Researcher: The starting design is a 72-residue minibinder against coiled-coil-helix-coiled-coil-helix domain-containing protein 7, from jawed vertebrates.

Target sequence: MMANKSSAQKVRNADSNPCIEESDNSQRCLDAYNYDKNMCSAYFMKYKSCRKYWHDVMLQRKRSGVKPEMPNAEERQQILTALGGKPY

Starting binder: MAEELRRLIEDAVANSKDPREAQRRLVRTAKRIDRAFASGALTMAEYRELRRMALAALLHAAIEEDEEEDNQ

The predicted pose of the binder on its target:
């Protein structure tokens, strides 16, 4: 459970963070509204939905024995293209 | 100055008792970062890195608090 102390830099790696765009949009909102999270709820909702979607994909792949359990960036793009866009 | 601000961010993430405390500490630190840059105490590179760290941490704390409220 220990948080990774090595840096916040790791959360910006596109291959390891499927939701980096949604995270960036949420951060831009916080910046624009002087850190008032209540003005940013729609952006936070999109970020949460993104994290849930890819977490669910990872769990299904884990149950099926698929590796890597979290799809890499190319696989994620293929999945989103097949869906016709982001489902979040 | 930059090192002190970085440690404040890291401490808010690691040692806050709950997500609401983490958010209060991170907001305070982010405003200190903005003021330090405006006063010339930080380089542009230091400002950008510290700002990104603080905003990322603040987002995650805000999400954690929101999840706790959903569990009421």
């Amino acid at each position: 459970m220990m948080a990774n102390k090595s840096s916040a830099q790791k959360v910006r790696n596109a291959d390891s963070n499927p939701c980096i765009e949604e995270s960036d949009n949420s951060q831009r909102c916080l910046d624009a509204y002087n850190y008032d999270k209540n003005m940013c709820s729609a952006y936070f909702m999109k970020y949460k939905s993104c994290r849930k979607y890819w977490h669910d994909v990872m769990l299904q792949r884990k149950r099926s024995g698929v590796k890597p359990e979290m799809p890499n960036a190319e696989e994620r793009q293929q999945i989103l293209t097949a869906l016709g866009g982001k489902p979040y | 100055m930059a090192e002190e601000l970085r440690r404040l961010i890291e401490d808010a993430v690691a040692n806050s008792k709950d997500p609401r405390e983490a958010q209060r500490r991170l907001v305070r630190t982010a405003k200190r970062i903005d003021r330090a840059f405006a006063s010339g105490a930080l380089t542009m590179a230091e400002y950008r890195e510290l700002r990104r760290m603080a905003l990322a941490a603040l987002l995650h704390a805000a999400i954690e608090e929101d999840e706790e409220e959903d569990n009421q």

How does the binder sit on the target?

Modeller: All the structures and binding outcomes here are computed, not measured. The binder uses two helices. On helix 2, V27, A30 and K31 gather around the target's loop residue Y35, D34 hydrogen-bonds to that tyrosine, and Q23 rests against target K37.

Helix 3 lays a hydrophobic strip of L55, L58, L59, A62 and I63 across the target's helices, covering L30, F44 and Y47 among others. Salt bridges border the strip, joining binder R51 to target D31, binder E65 to target K37, and binder D66 to target K48. This design is the first incumbent, the best so far, and each step mutates whichever binder holds that place.

Researcher: Does E46S strengthen binding to the target?

Modeller: No, predicted binding stays about the same. Position 46 is on helix 3, but neither glutamate nor serine keeps a steady contact with the target, which probably explains why the charge is dispensable. The incumbent stays.

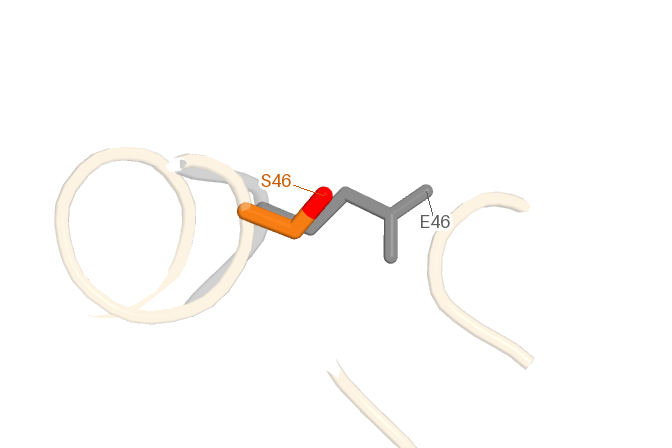
E46S, with no target residue near enough to draw; close-ups show old side chains in gray, new ones in orange and target residues in blue. Only one of the repeated predictions is pictured each time, with dashes for its possible hydrogen bonds; some don't hold up in repeat predictions, and the text doesn't count them.

Researcher: Is the variant with R51L, L55Y and H60L going to bind worse?

Modeller: Yes, far worse in the prediction, so it is dropped. Leucine cannot keep binder R51's salt bridge to target D31, and tyrosine adds bulk where L55 meets target Q27, L30 and Y35. Binder H60 only grazes the target's Y47 and R51. The variant cannot be placed reliably, so its contacts are unknown and no single mutation takes the blame.

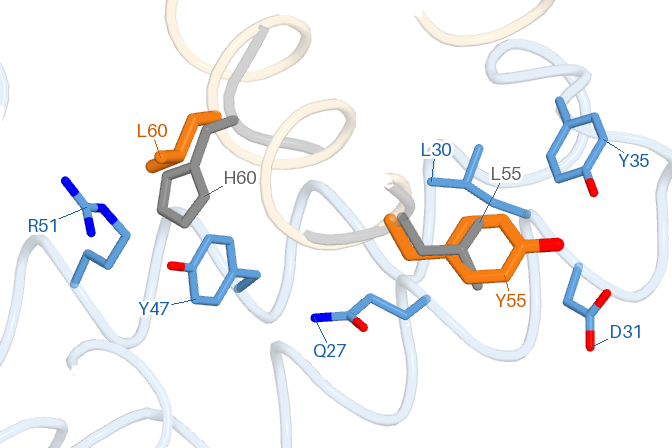
L55Y and H60L, with the variant laid onto the earlier design's pose, beside target Q27, L30, D31, Y35, Y47 and R51.

Researcher: Tighter or looser binding after K31L, D34Y and L55T?

Modeller: Looser, as modelled, and the incumbent stands. All three original residues touch target Y35, with D34 supplying a hydrogen bond. Changing them together may disrupt the tyrosine's surroundings, especially as threonine offers less hydrophobic surface than leucine, but there is no dependable pose to confirm that.

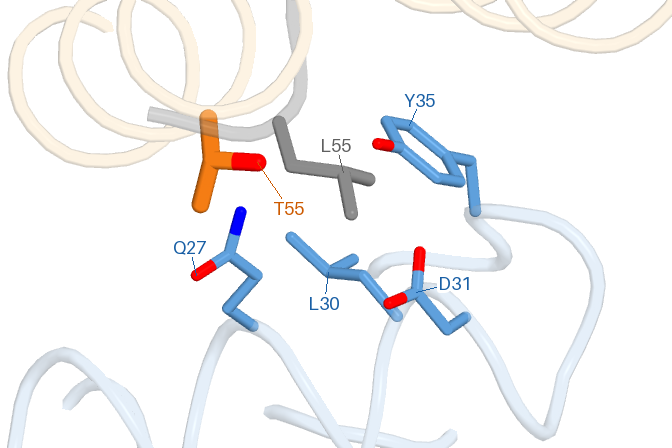
L55T with target Q27, L30, D31 and Y35.

Researcher: Which direction does binding move with K31D, A56K and I63M?

Modeller: Downward, by the prediction, so the set is left behind. In the incumbent, K31 lies against target Y35, A56 brushes target Q27, and I63 sits on target Y47 and K48. Two mutations alter charge and the third reshapes a hydrophobic contact. Their effects cannot be separated, and the new arrangement is uncertain.

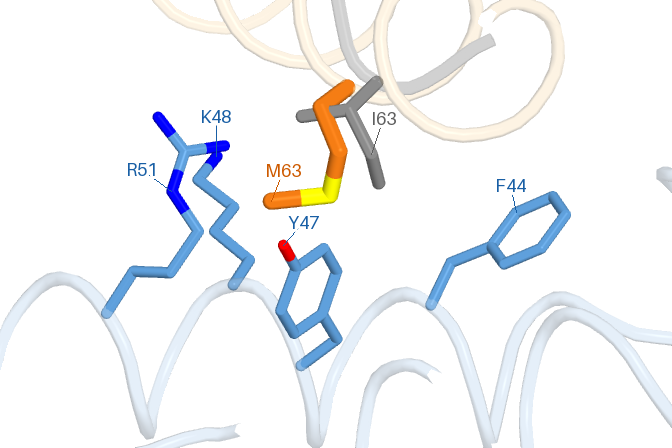
I63M with target F44, Y47, K48 and R51.

Researcher: Do L55F, I63T and D66G strengthen binding?

Modeller: No, computed binding gets weaker, and none is kept. The mutations enlarge one member of the hydrophobic strip, shrink another, and remove the carboxylate that pairs with target K48. Glycine also tends to destabilize helices. Any of these could contribute, though the variant's placement is too uncertain to tell.

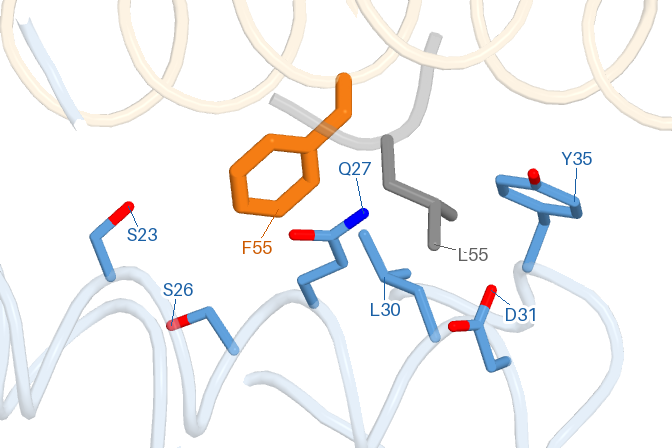
L55F among target S23, S26, Q27, L30, D31 and Y35.

Researcher: Is I63F alone going to make binding worse?

Modeller: Yes, it is predicted to be worse, so the incumbent keeps I63. Isoleucine fits against target Y47 and K48, whereas the phenylalanine variant has no trustworthy pose. My inference is that a large, rigid ring fits poorly here, even with aromatic target residues nearby.

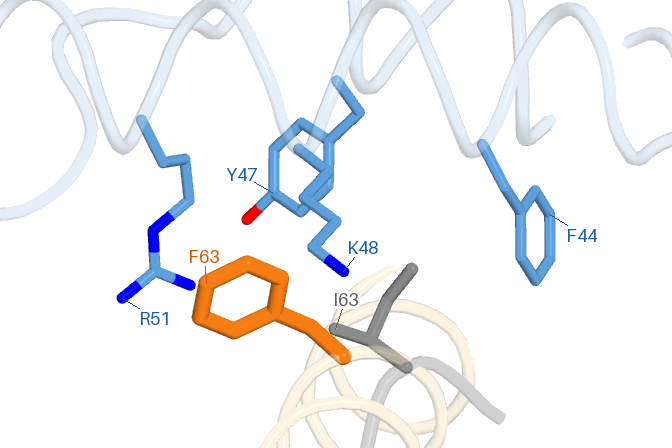
I63F beside target F44, Y47, K48 and R51.

Researcher: Tighter or looser after R52N?

Modeller: Neither, really, in the prediction. Binder R52, on helix 3, only skims target R12 and Q27, and the shorter asparagine makes no lasting contact. Such a marginal touch seems to contribute little. The incumbent is unchanged.

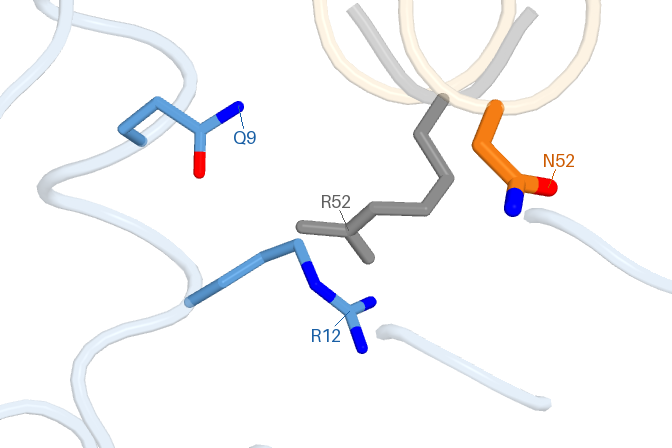
R52N with target Q9 and R12.

Researcher: Which way does binding move with V27W, H60V and D66Q?

Modeller: Sharply downward, as computed, and the variant is set aside. Tryptophan is much larger than the valine lying against target Y35, and neutral glutamine cannot preserve the salt bridge to target K48. Binder H60 has only glancing contacts to lose. Crowding and lost charge pairing are plausible causes, but no reliable structure shows either.

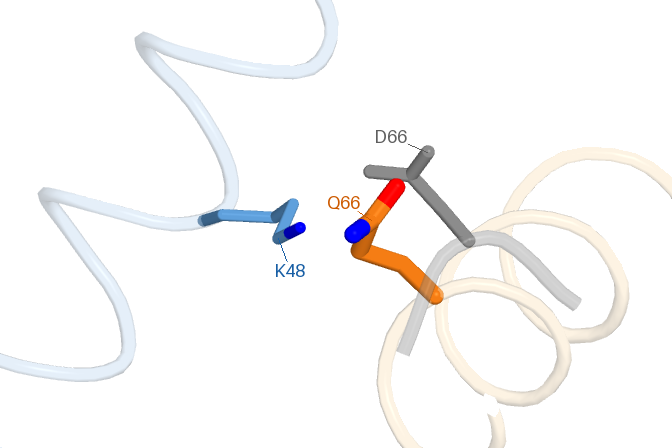
D66Q near target K48, with the variant laid onto the earlier design's pose.

Researcher: Does E67D strengthen binding?

Modeller: No, expected binding is about the same, and E67 stays. The glutamate has no stable partner on the target, while the aspartate forms a salt bridge from helix 3 to target K48. That lysine already pairs with D66 in the incumbent, so another acidic partner may add little.

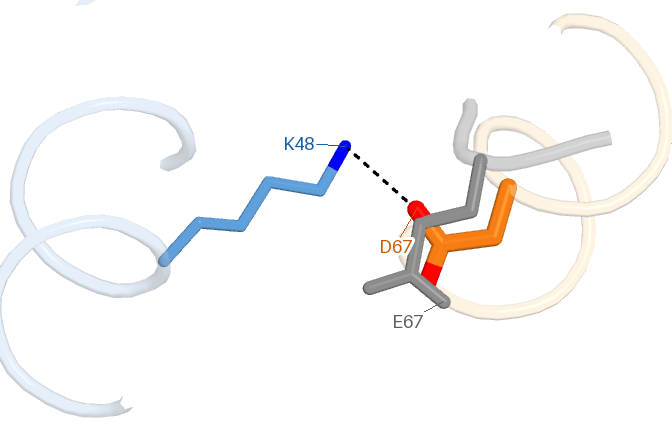
E67D with target K48.

Researcher: Is the E65Q variant going to bind worse?

Modeller: No, it is predicted to bind about equally, leaving the incumbent in place. The salt bridge to target K37 gives way to a faint touch from glutamine. Charged groups give up favorable interactions with water when they pair, which may explain why this bridge is worth little overall.

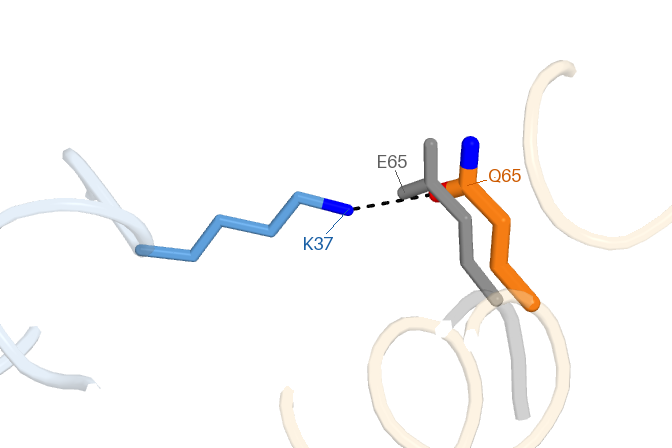
E65Q with target K37.

Researcher: Tighter or looser after D34T, A56Q and D66Y?

Modeller: Much looser, the prediction says, so nothing carries forward. The set replaces both the aspartate that hydrogen-bonds to target Y35 and the one that pairs with target K48, and it lengthens a side chain beside target Q27. Disturbing polar contacts on both helices may be costly, although the new contacts cannot be established.

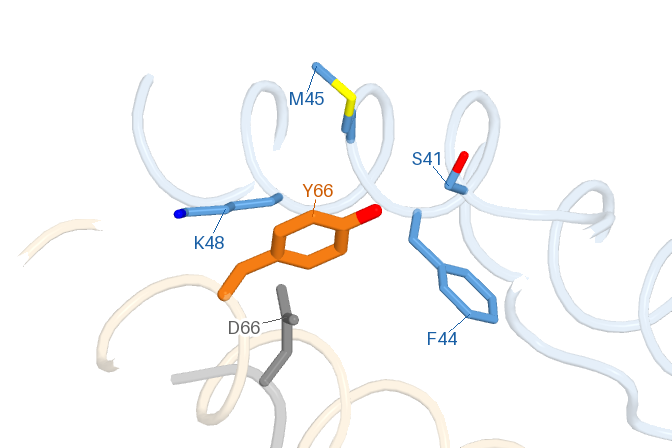
D66Y with target S41, F44, M45 and K48.

Researcher: Which direction does binding move with R51K?

Modeller: Upward by a large predicted margin, and this becomes the incumbent. The binder's arginine lies against target D31 and forms a salt bridge with it. Lysine keeps the bridge, but also hydrogen-bonds to target Y35 and nestles against it. Its compact charged tip apparently serves both target residues better than arginine's broad, flat one. As the only mutation, it earns the credit.

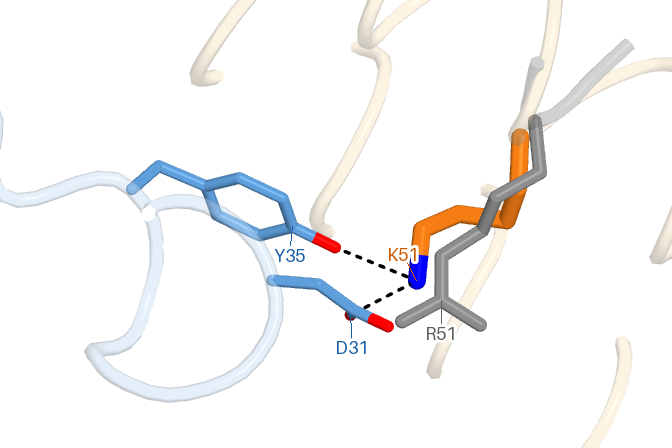
R51K with target D31 and Y35.

Researcher: On that background, do K31T, L55Y and L59Y strengthen binding?

Modeller: No, modelled binding gets far weaker, and the R51K design remains. Its L55 contacts target Q27, D31 and Y35, while its L59 fits among target S23, S26, Q27, F44 and Y47. Tyrosines may be too large or polar for those sites, and threonine shortens binder K31's reach toward target Y35. Without a credible pose, that remains inference.

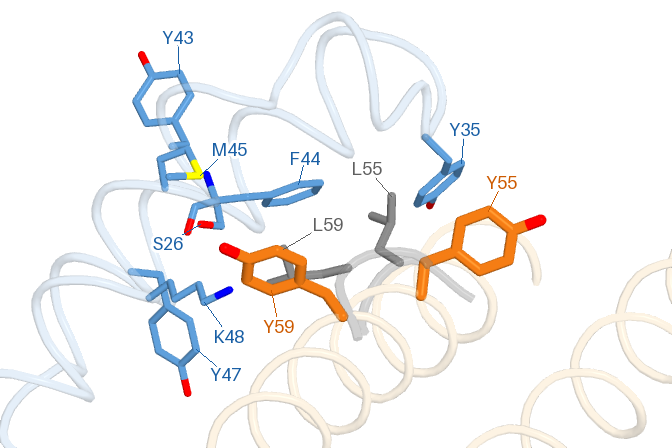
L59Y and L55Y with target S26, Y35, Y43, F44, M45, Y47 and K48.

Researcher: Is the D34E variant going to bind worse?

Modeller: No, about equally in the prediction, so D34 stays. Either acid hydrogen-bonds to target Y35, and either sits near the like charge of target D31. Elsewhere, binder D66 switches its salt bridge from target K48 to K37. The longer side chain seems to preserve both the benefit and the possible repulsion.

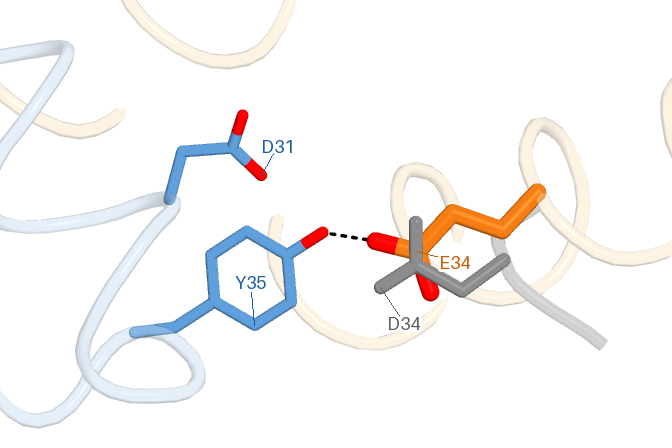
D34E with target D31 and Y35.

Researcher: Tighter or looser after K31R, A62I and I63M?

Modeller: Tighter, as predicted, and all three join R51K in the new incumbent. Binder R31 still lies against target Y35 and adds a hydrogen bond to the backbone of target N34. Where A62 meets only target F44, isoleucine also reaches L30 and K37. Binder M63 retains target Y47 but gives up isoleucine's contacts with F44 and K48. The added hydrogen bond and fuller packing at 62 are plausible sources of the gain, but neither is isolated.

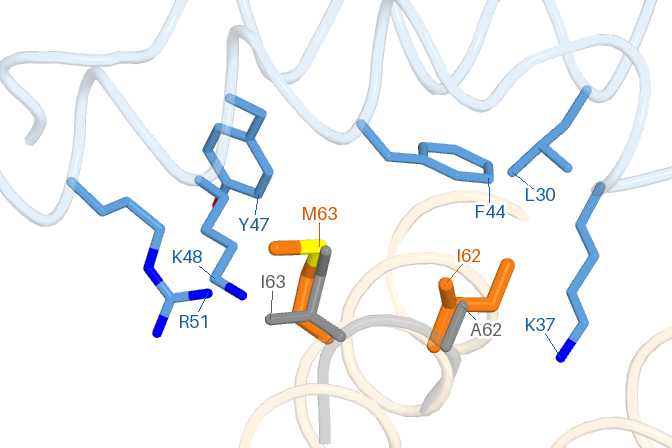
I63M and A62I with target L30, K37, F44, Y47, K48 and R51.

Researcher: Which way does binding move with A30I, D34F and E65Y?

Modeller: Steeply downward in the prediction, so the incumbent holds. Binder I30 touches target Y35 as alanine does, but F34 loses the hydrogen bond to it and finds no steady contact. Binder Y65 trades a salt bridge for a slight brush with target K37. Elsewhere, binder R31 loses its packing and K51 its hydrogen bond with target Y35, while binder L55 leaves target D31. This suggests a wider disturbance around the tyrosine.

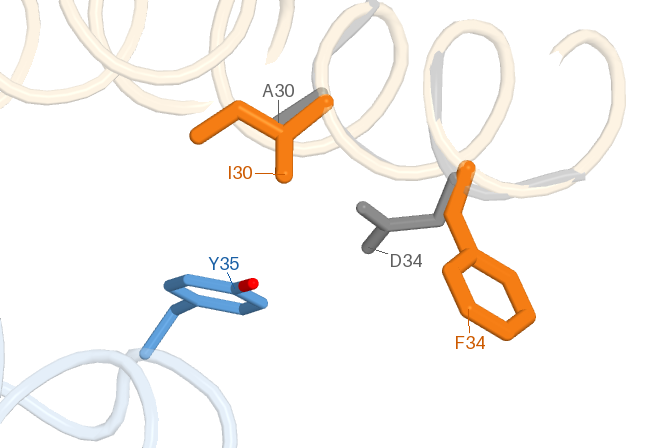
A30I and D34F near target Y35, with the old binder laid onto the new pose.

Researcher: Do A30F, L55Y and L59W strengthen binding?

Modeller: No, computed binding is far weaker, and they are discarded. Binder F30 still meets target Y35. Binder Y55 contacts target Q27 and L30 and hydrogen-bonds to D31, but leaves Y35. Binder W59 keeps target F44 and Y47 while exchanging S23, S26 and Q27 for K48 and R51. Binder Q23 also loses its hydrogen bond to target K37, and L58 its contact with target Y35. The large rings seem to shift the fit, at a cost that separating binder D34 from the like-charged target D31 does not offset.

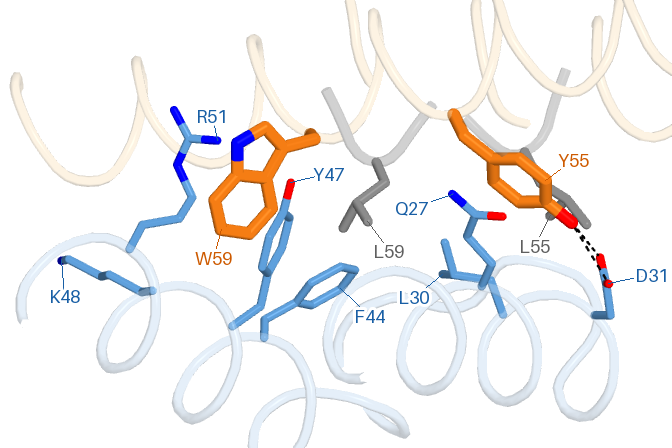
L59W and L55Y with target Q27, L30, D31, F44, Y47, K48 and R51.

Researcher: Is A30I by itself going to make binding worse?

Modeller: No, predicted binding is about equal, and A30 stays. Isoleucine keeps the contact with target Y35, while binder L58 loses its own and binder D34 no longer sits close to target D31. This tolerance suggests that the earlier loss with A30I, D34F and E65Y comes from the other two mutations or from the combination.

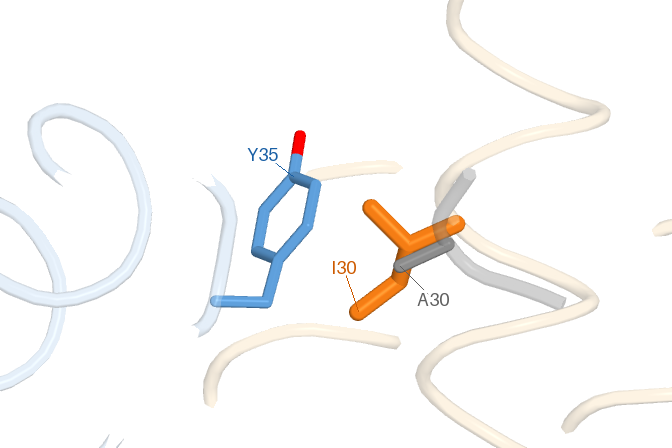
A30I with target Y35.

Researcher: Tighter or looser after M63Q?

Modeller: Neither, as modelled, so M63 remains. Glutamine rests on target Y47 as methionine does, and adds a hydrogen bond to the target's R51 without evident benefit. This position appears to accept a flexible side chain, whether polar or not.

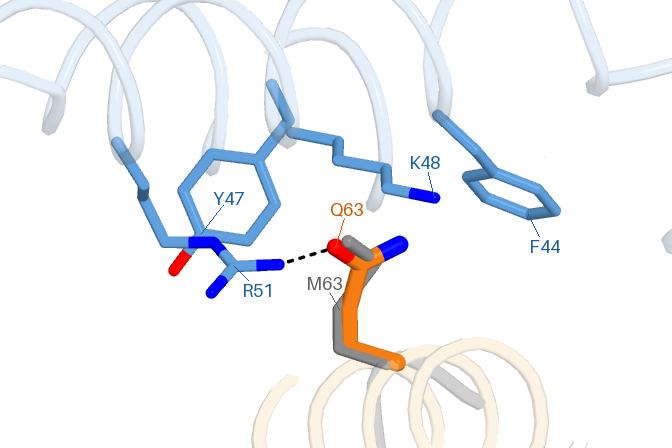
M63Q with target F44, Y47, K48 and R51.

Researcher: Which design is best overall?

Modeller: The one carrying K31R, R51K, A62I and I63M. It is predicted to bind far better than the start, and its interface is modelled with confidence.

Its sequence is: MAEELRRLIEDAVANSKDPREAQRRLVRTARRIDRAFASGALTMAEYRELKRMALAALLHAIMEEDEEEDNQ

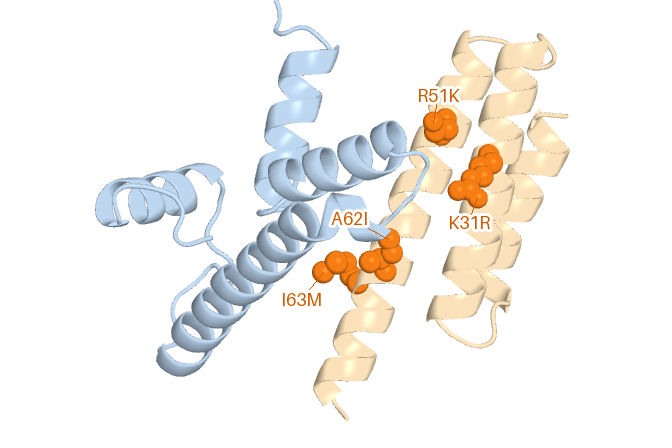
The final complex, with the target in pale blue, the binder in pale orange and side chains that differ from the start as orange spheres.

Researcher: What does this target want from a binder?

Modeller: The predictions favor enclosing target Y35 with both packing and hydrogen bonds. Binder V27, A30, R31, L55 and L58 surround it, and either aspartate or glutamate at 34 bonds to it. The clearest preference is for lysine over arginine at binder position 51, where it links target D31 and Y35.

Along helix 3, they favor aliphatic side chains against the patch around target L30, F44 and Y47, with leucines at 55, 58 and 59. Isoleucine at 62, methionine at 63 and arginine at 31 are supported as a group, and glutamine also serves at 63.

The outer salt bridges look less decisive. Neutralizing binder E65 or adding a bridge from position 67 changes little. Binder D66, which pairs with target K48 alongside D70 in the final design, is safer kept, though it is only ever replaced along with other mutations.

The predictions disfavor phenylalanine at 63, and every combination that puts aromatic rings at 55 or 59 or removes the acid at 34. Those combinations leave individual blame uncertain, but they argue for keeping the leucines and avoiding changes that disturb the hydrogen bonds to target Y35.